# Single-residue swaps in a minibinder against a phage lysozyme

The target was a lysozyme from an unclassified Caudoviricetes phage.

Target sequence: MKKTHIIVHCSDTPHSMKVTVGHLYQWHVVENGWSAIGYAYFIDQAGLTYKCRDLDGDGDVEDEIGAHARGFNRGSIGVCLEGRGTYTAEQLDALEFLLDDIRSRHGIPLDNVIGHRDVDPHKECPMMDVHKFVRRRG

Starting binder sequence: QSEKEKLAEALFEAFKQGDEEAVLENIEEIADILYDDPEFLKSVADRVIEENKGNPENKYLVAIMKDSFSAAHSDR

Modelled complex:
């Protein structure tokens, strides 16, 4: 499946709450009954990046069809930040590196790196201006 | 036949034909159009699961359908 977009999400949790890949698994797999976590990547408050959704077990989370943005799952790669709108310098540095890396691998233009709120009017996630973020050093 | 029943029949037929691209297209369209009818989505999913019990080659596609239909109306 050709990937044309990256969609940035957040866990929508307070800065003081620690969220792990284990919590994402609990919510998406255990509680919702999904086959895997819905996002391709998760970035915690320490700036550590985790691969998440790998239904076929091949280690490539970028070729998966996610469960993170209704109507956009086939053509997009989902990246989730721990928190809600206030992110550590480590998270933002990791996000910038990951987005540049994914864009390079898939030929995704900057205009197609967007937030969940940019494709779903009912969402505020990730509560940041992704368009401005990806251009912050240019 | 209602519009939602026509959408479901297209998905069932795509599974029967083994047309992976058509299955994926219909899953996404159904989830996008019918996200506010979770009972209908469940009924469609249950039928696809039942019809594909003996077909392990469709396991990946069934998983994508289940996740997409659930995520369409999930809060998380």
């Amino acid at each position: 499946m050709k990937k044309t977009h990256i969609i940035v999400h957040c866990s929508d949790t307070p800065h003081s709450m620690k969220v792990t890949v284990g919590h994402l698994y609990q919510w998406h797999v255990v509680e919702n009954g999904w086959s895997a976590i819905g996002y391709a990547y998760f970035i915690d408050q320490a700036g550590l990046t985790y691969k998440c959704r790998d239904l076929d077990g091949d280690g490539d989370v970028e070729d998966e069809i996610g469960a993170h943005a209704r109507g956009f799952n086939r053509g997009s790669i989902g990246v989730c930040l721990e928190g809600r709108g206030t992110y550590t310098a480590e998270q933002l540095d990791a996000l910038e590196f990951l987005l540049d890396d994914i864009r390079s691998r898939h030929g995704i233009p900057l205009d197609n790196v967007i937030g969940h709120r940019d494709v779903d009017p009912h969402k505020e996630c990730p509560m940041m201006d992704v368009h401005k973020f990806v251009r912050r050093r240019g | 036949q209602s519009e939602k029943e026509k959408l479901a029949e297209a998905l069932f037929e795509a599974f029967k034909q083994g047309d992976e691209e058509a299955v994926l297209e219909n899953i996404e369209e159904i989830a996008d159009i019918l996200y506010d009818d979770p009972e209908f989505l469940k009924s469609v999913a249950d039928r696809v699961i039942e019809e594909n019990k003996g077909n392990p080659e469709n396991k990946y596609l069934v998983a994508i359908m289940k996740d997409s239909f659930s995520a369409a109306h999930s809060d998380r």

All structures and outcomes here were computed, and none was measured in an assay.

## 1. D32E

Binder Asp32, in helix 2, formed a salt bridge with target Arg70 and lay against target Gly71. With glutamate in its place, the predicted hold on the target was looser. The variant could not be placed confidently. Because the charge was unchanged, the extra methylene may have carried the carboxylate past its best position.

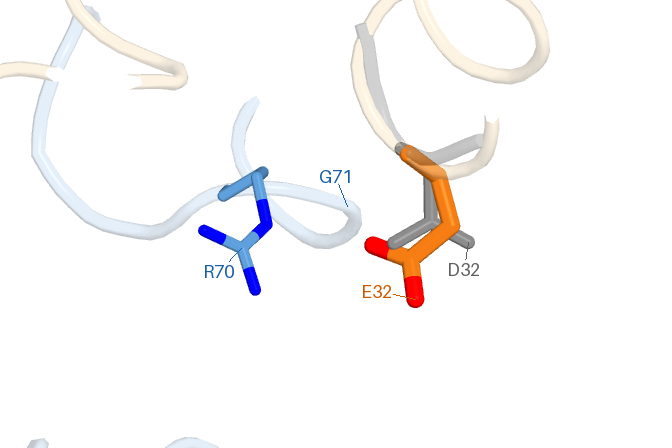
D32E beside target Arg70 and Gly71, with the old side chain gray, the new one orange and target residues blue, as in all close-ups. Each close-up shows one of several predicted models, with close polar atoms joined by dashes; the text follows the consensus of the predictions, so the two can differ.

## 2. R76Q

The binder's C-terminal Arg76 rested on target Trp27 and made a backbone hydrogen bond to target His28. After the swap to glutamine, modelled binding moved sharply downward, and no reliable pose emerged. Glutamine keeps the backbone groups, so the loss probably involved arginine's reach or charge.

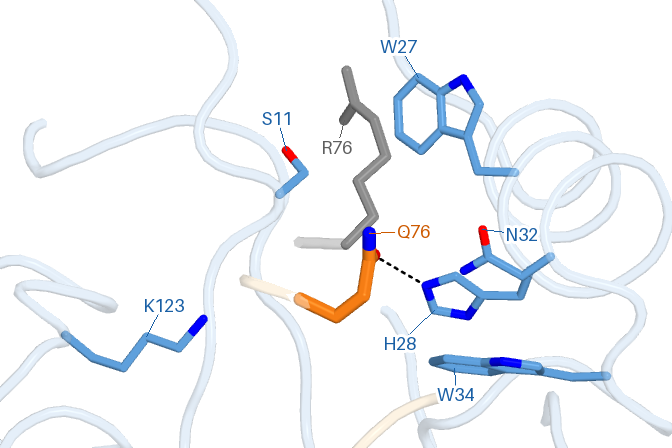
R76Q near target Trp27, His28, Asn32 and Trp34.

## 3. R76H

Histidine was next tried in place of Arg76, the neighbour of target Trp27 and His28. Predicted binding deteriorated, though less than with glutamine. The binding mode was again uncertain, suggesting that a short, mostly neutral ring was no substitute for a long cation.

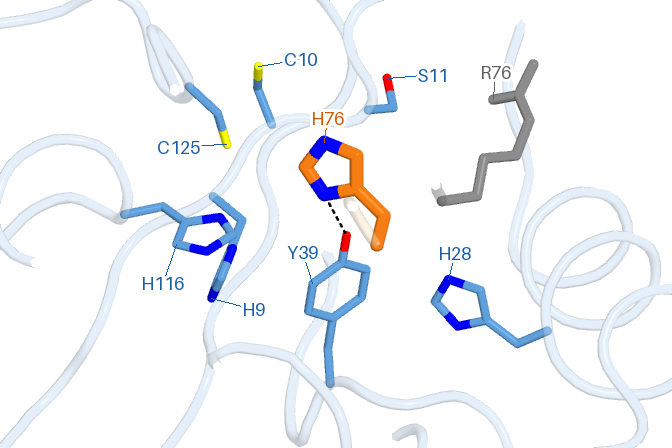
R76H near target His28, Tyr39 and His116.

## 4. Y35H

Tyr35, in the binder loop after helix 2, packed against target Arg70. The swap to histidine was computed to destabilize binding and left no dependable model of the complex. A smaller, more polar ring probably offered the arginine a poorer surface to lie on.

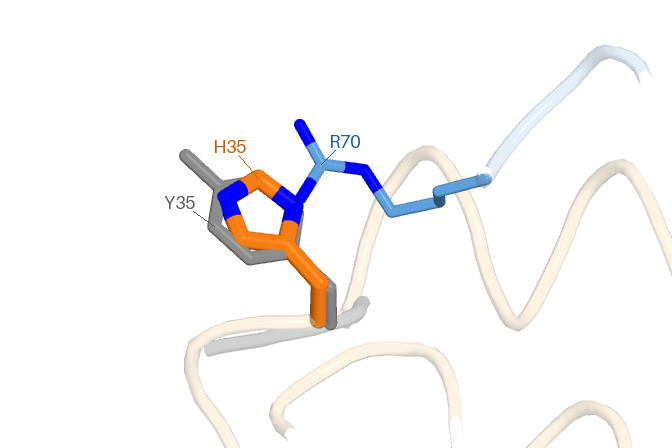
Y35H beside target Arg70.

## 5. S74W

Ser74, in the binder's C-terminal loop, only grazed target Asn32 and Trp34. With tryptophan there, predicted affinity went down. The variant found no convincing pose, perhaps because the bulky indole crowded this edge of the interface.

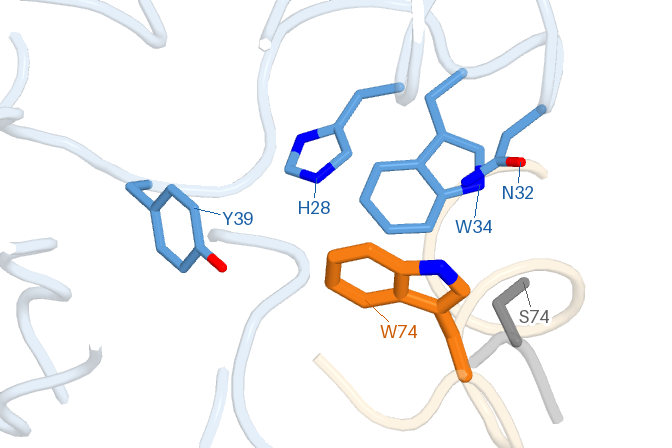
S74W near target His28, Asn32, Trp34 and Tyr39.

## 6. D67S

Binder Asp67, in helix 4, packed against target Trp34 and Ser35, hydrogen-bonded to the backbone and side chain of that serine, and formed a salt bridge with target Arg53. Serine made the modelled hold much looser, and the binder's position became uncertain. A short, neutral hydroxyl presumably could not serve all the partners of the carboxylate.

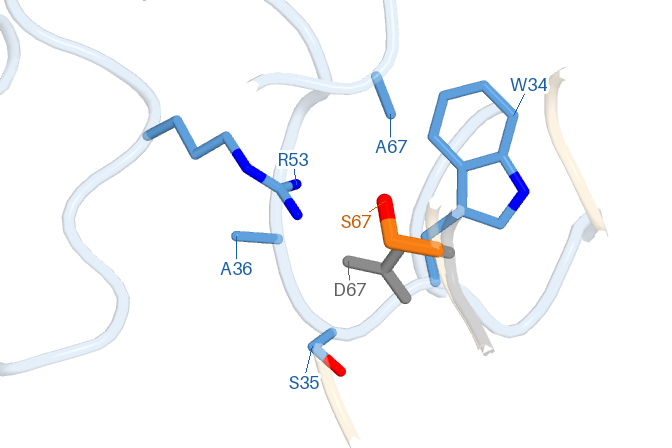
D67S laid onto the earlier design's pose, near target Trp34, Ser35 and Arg53.

## 7. E21T

Glu21, in binder helix 2, formed a salt bridge with target Arg74. The swap to threonine moved predicted binding downward. No trustworthy pose was obtained, and the likely cause was the loss of a negative charge within reach of the arginine.

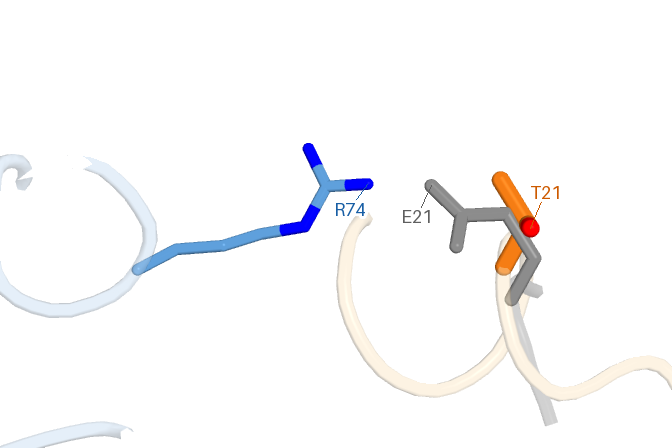
E21T beside target Arg74.

## 8. E28Y

Binder Glu28, also in helix 2, lay against target Gly71 and Arg74 and hydrogen-bonded to the backbone of target Asn73 and Arg74. With tyrosine there, computed binding deteriorated severely. The complex could not be modelled with confidence. A carboxylate can accept hydrogen bonds from neighbouring amides in a loop, which a bulky phenol probably could not reproduce.

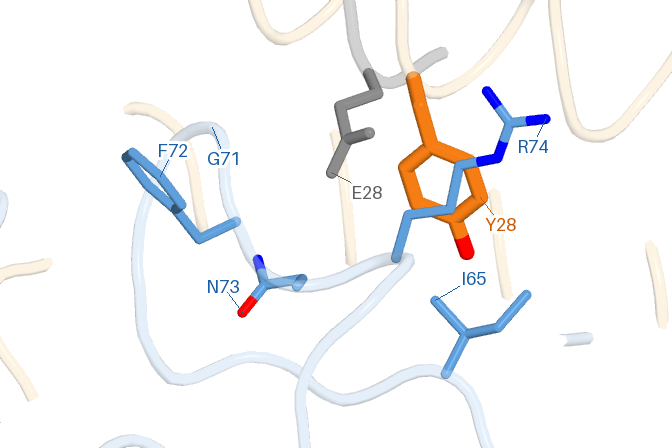
E28Y near target Gly71, Phe72, Asn73 and Arg74.

## 9. Y60F

Tyr60, in binder helix 4, packed on target Leu55. The swap to phenylalanine was predicted to be destabilizing and yielded no reliable pose. Only the hydroxyl was removed, and it had shown no hydrogen bond to the target, so the contacts did not explain the result.

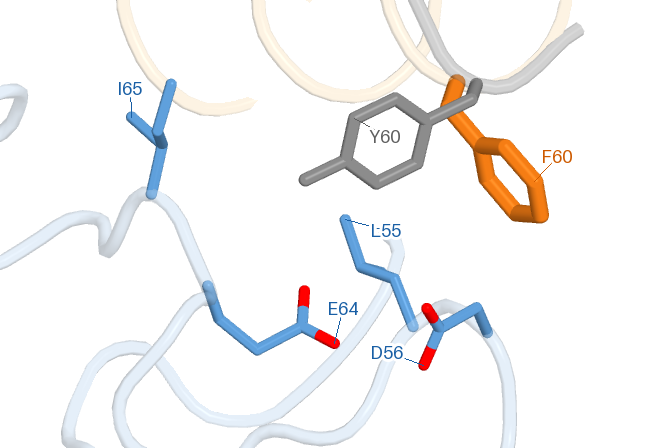
Y60F near target Leu55, Asp56 and Ile65.

## 10. S68I

Ser68, in binder helix 4, had no consistent contact with the target. With isoleucine there, predicted affinity went up, and this variant became the template.

Ile68 packed against target Asn73. Binder Glu28 also gained packing and a hydrogen bond with that asparagine, plus a hydrogen bond to the backbone of target Gly71. The branched, nonpolar side chain may have filled a gap and steadied the target loop against Glu28.

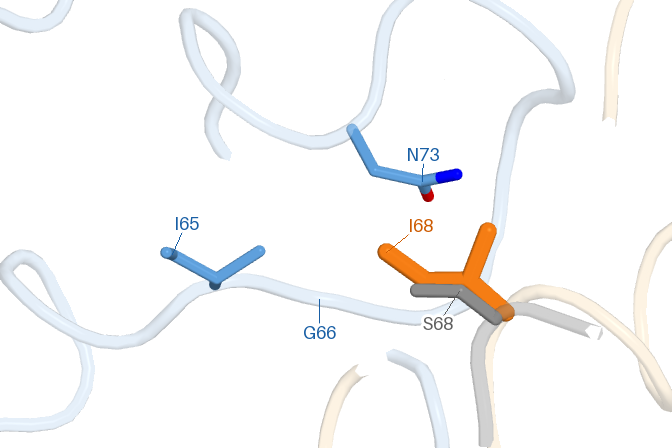
S68I near target Ile65, Gly66 and Asn73.

## 11. E21R

In the template, now carrying S68I, Glu21 still paired with target Arg74. Swapping it for arginine left the predicted hold far looser, with no settled binding mode. The drop was larger than with threonine, consistent with charge repulsion adding to the loss of the salt bridge.

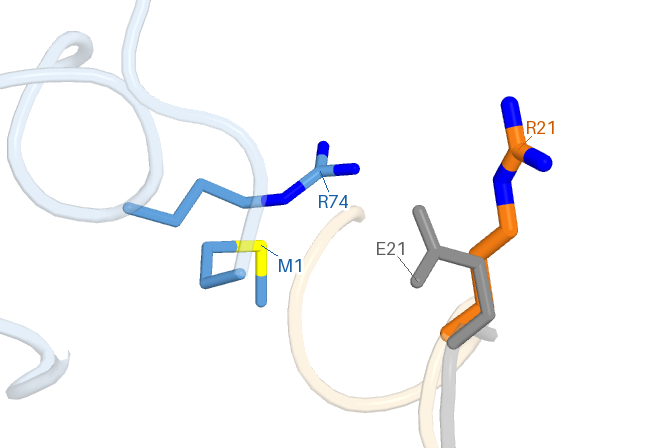
E21R near target Met1 and Arg74.

## 12. S70A

Binder Ser70, in helix 4, both packed against and hydrogen-bonded to target Trp34. After the swap to alanine, modelled binding moved steeply downward. The variant could not be positioned reliably, which suggested that the serine hydroxyl helped to anchor the helix.

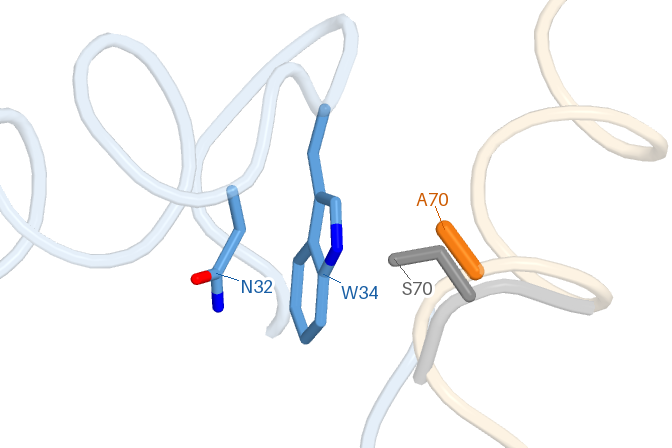
S70A beside target Asn32 and Trp34.

## 13. S70G

Glycine then replaced the same serine, the hydrogen-bond partner of target Trp34. Predicted binding deteriorated, though less than with alanine.

Gly70 only brushed the tryptophan, while binder Asp67 gained packing on target Arg53 and binder Ser74 gained a hydrogen bond to target Asn32. The missing hydroxyl could account for both losses at this position, and the new contacts may have partly compensated in the glycine variant.

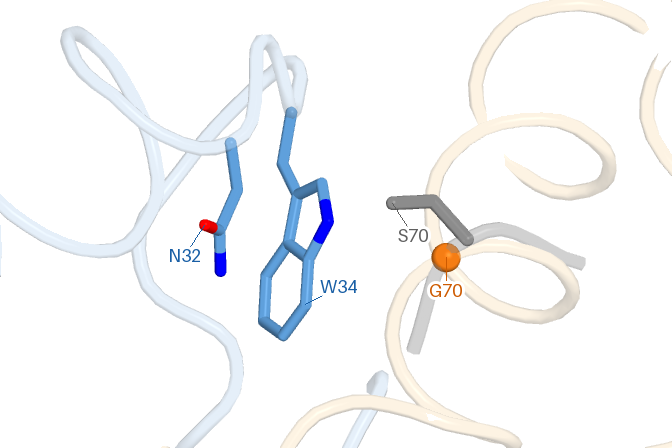
S70G beside target Asn32 and Trp34.

## 14. R76S

In the model of this template, binder Arg76 made only glancing contact with target His28, Asn32, Trp34 and Tyr39. The swap to serine was computed to destabilize binding.

Ser76 had no persistent partner, although binder Asp75 gained a salt bridge with target Lys123. All three replacements pointed to a preference for arginine, but its shifting contacts left the reason unclear.

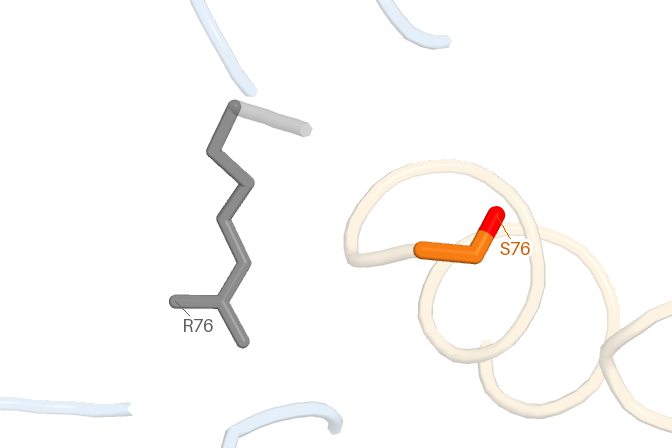
R76S, with the old binder laid onto the new pose and no target residue near enough to draw.

## 15. A71W

Binder Ala71, in helix 4, sat against target Trp34 and Ala67. With tryptophan there, predicted affinity fell a long way, and no credible pose was found. A spot that fitted a methyl group probably had no room for an indole.

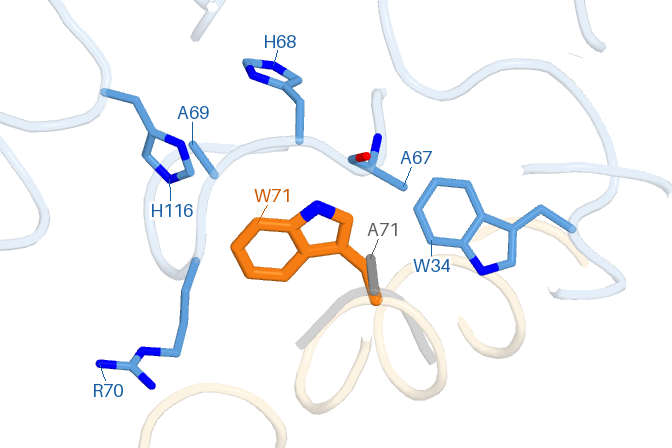
A71W near target Trp34, Ala67, His68 and Arg70.

## 16. D67S

The swap from step 6 was repeated on the S68I template, where Asp67 retained its contacts with target Trp34, Ser35 and Arg53. The modelled hold was again much looser, and the pose uncertain. The neighbouring isoleucine apparently could not make up for the lost polar network.

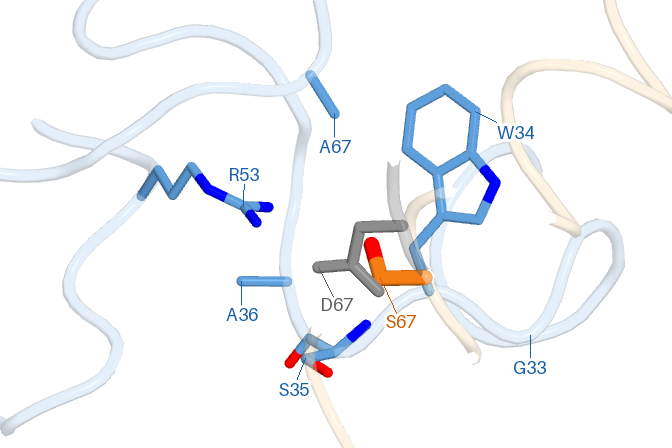
D67S laid onto the earlier design's pose, near target Gly33, Trp34, Ser35 and Arg53.

## 17. L24E

Leu24, in binder helix 2, packed against target Ile65 and Arg74. The swap to glutamate moved predicted binding upward, and the variant became the template, carrying both S68I and L24E.

Glu24 kept both packing contacts and added a salt bridge with target Arg74. Binder Glu25 gained packing on the same arginine, and binder Glu28 on target Phe72. Glutamate's methylenes seemed to do the work of leucine while its charge complemented the arginine.

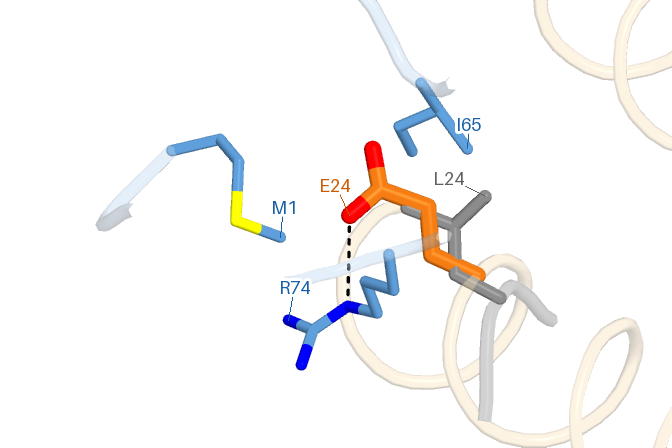
L24E near target Met1, Ile65 and Arg74.

## 18. I68Q

Binder Ile68 lay against target Asn73. When it was swapped for glutamine, computed binding deteriorated greatly and the pose became unreliable. Taken with step 10, this suggested that the position needed compact nonpolar bulk, which neither serine nor a flexible amide supplied.

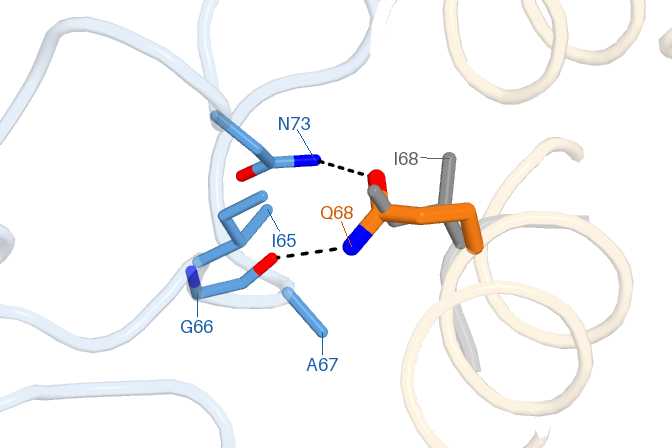
I68Q near target Ile65, Gly66, Ala67 and Asn73.

## 19. Y35W

Binder Tyr35, still packed on target Arg70, was swapped for tryptophan. The change was predicted to be about neutral for binding, and the template was retained. Trp35 rested on the same arginine. Given the result with histidine, a broad, electron-rich ring seemed to suit this site, with no evident gain beyond the size of tyrosine.

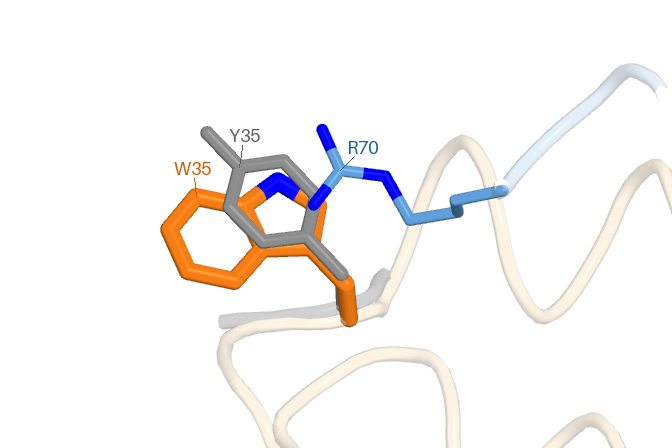
Y35W beside target Arg70.

## Final design

The best design carried S68I and L24E. It had a confidently modelled interface and was predicted to bind far better than the starting binder.

Final binder sequence: QSEKEKLAEALFEAFKQGDEEAVEENIEEIADILYDDPEFLKSVADRVIEENKGNPENKYLVAIMKDIFSAAHSDR

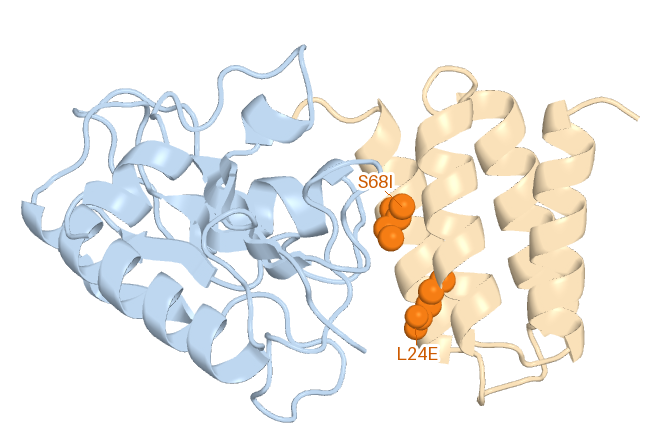
The whole final complex, with the target pale blue, the binder pale orange and the side chains that differ from the start shown as orange spheres.

## What the predictions favored

On binder helix 2, the predictions favored acidic side chains facing the target loop from Arg70 to Arg74. Glu21, Glu24 and Glu25 all formed salt bridges with target Arg74 in the final model, although position 25 was never varied. Binder Glu28 hydrogen-bonded to the loop's backbone and to target Asn73. Target Arg70 was best served by the short Asp32 together with tyrosine or tryptophan at binder position 35.

On helix 4, they favored Asp67 for target Ser35 and Arg53, nonpolar Ile68 for target Asn73, and Ser70 and the small Ala71 for target Trp34. Tyrosine was preferred at binder position 60, beside target Leu55, and arginine at position 76, near target Trp27 and His28. Binder Ile64 and Ala72 packed on target Ile65 and Arg70, respectively, but were not tested.

The changes to avoid, by these predictions, were removing or reversing the charge at binder position 21, replacing the carboxylates at 28 or 67, placing a polar side chain at 68, losing the hydroxyl at 70, replacing Arg76, and putting tryptophan at 71 or 74. Even the conservative swaps D32E and Y60F weakened modelled binding.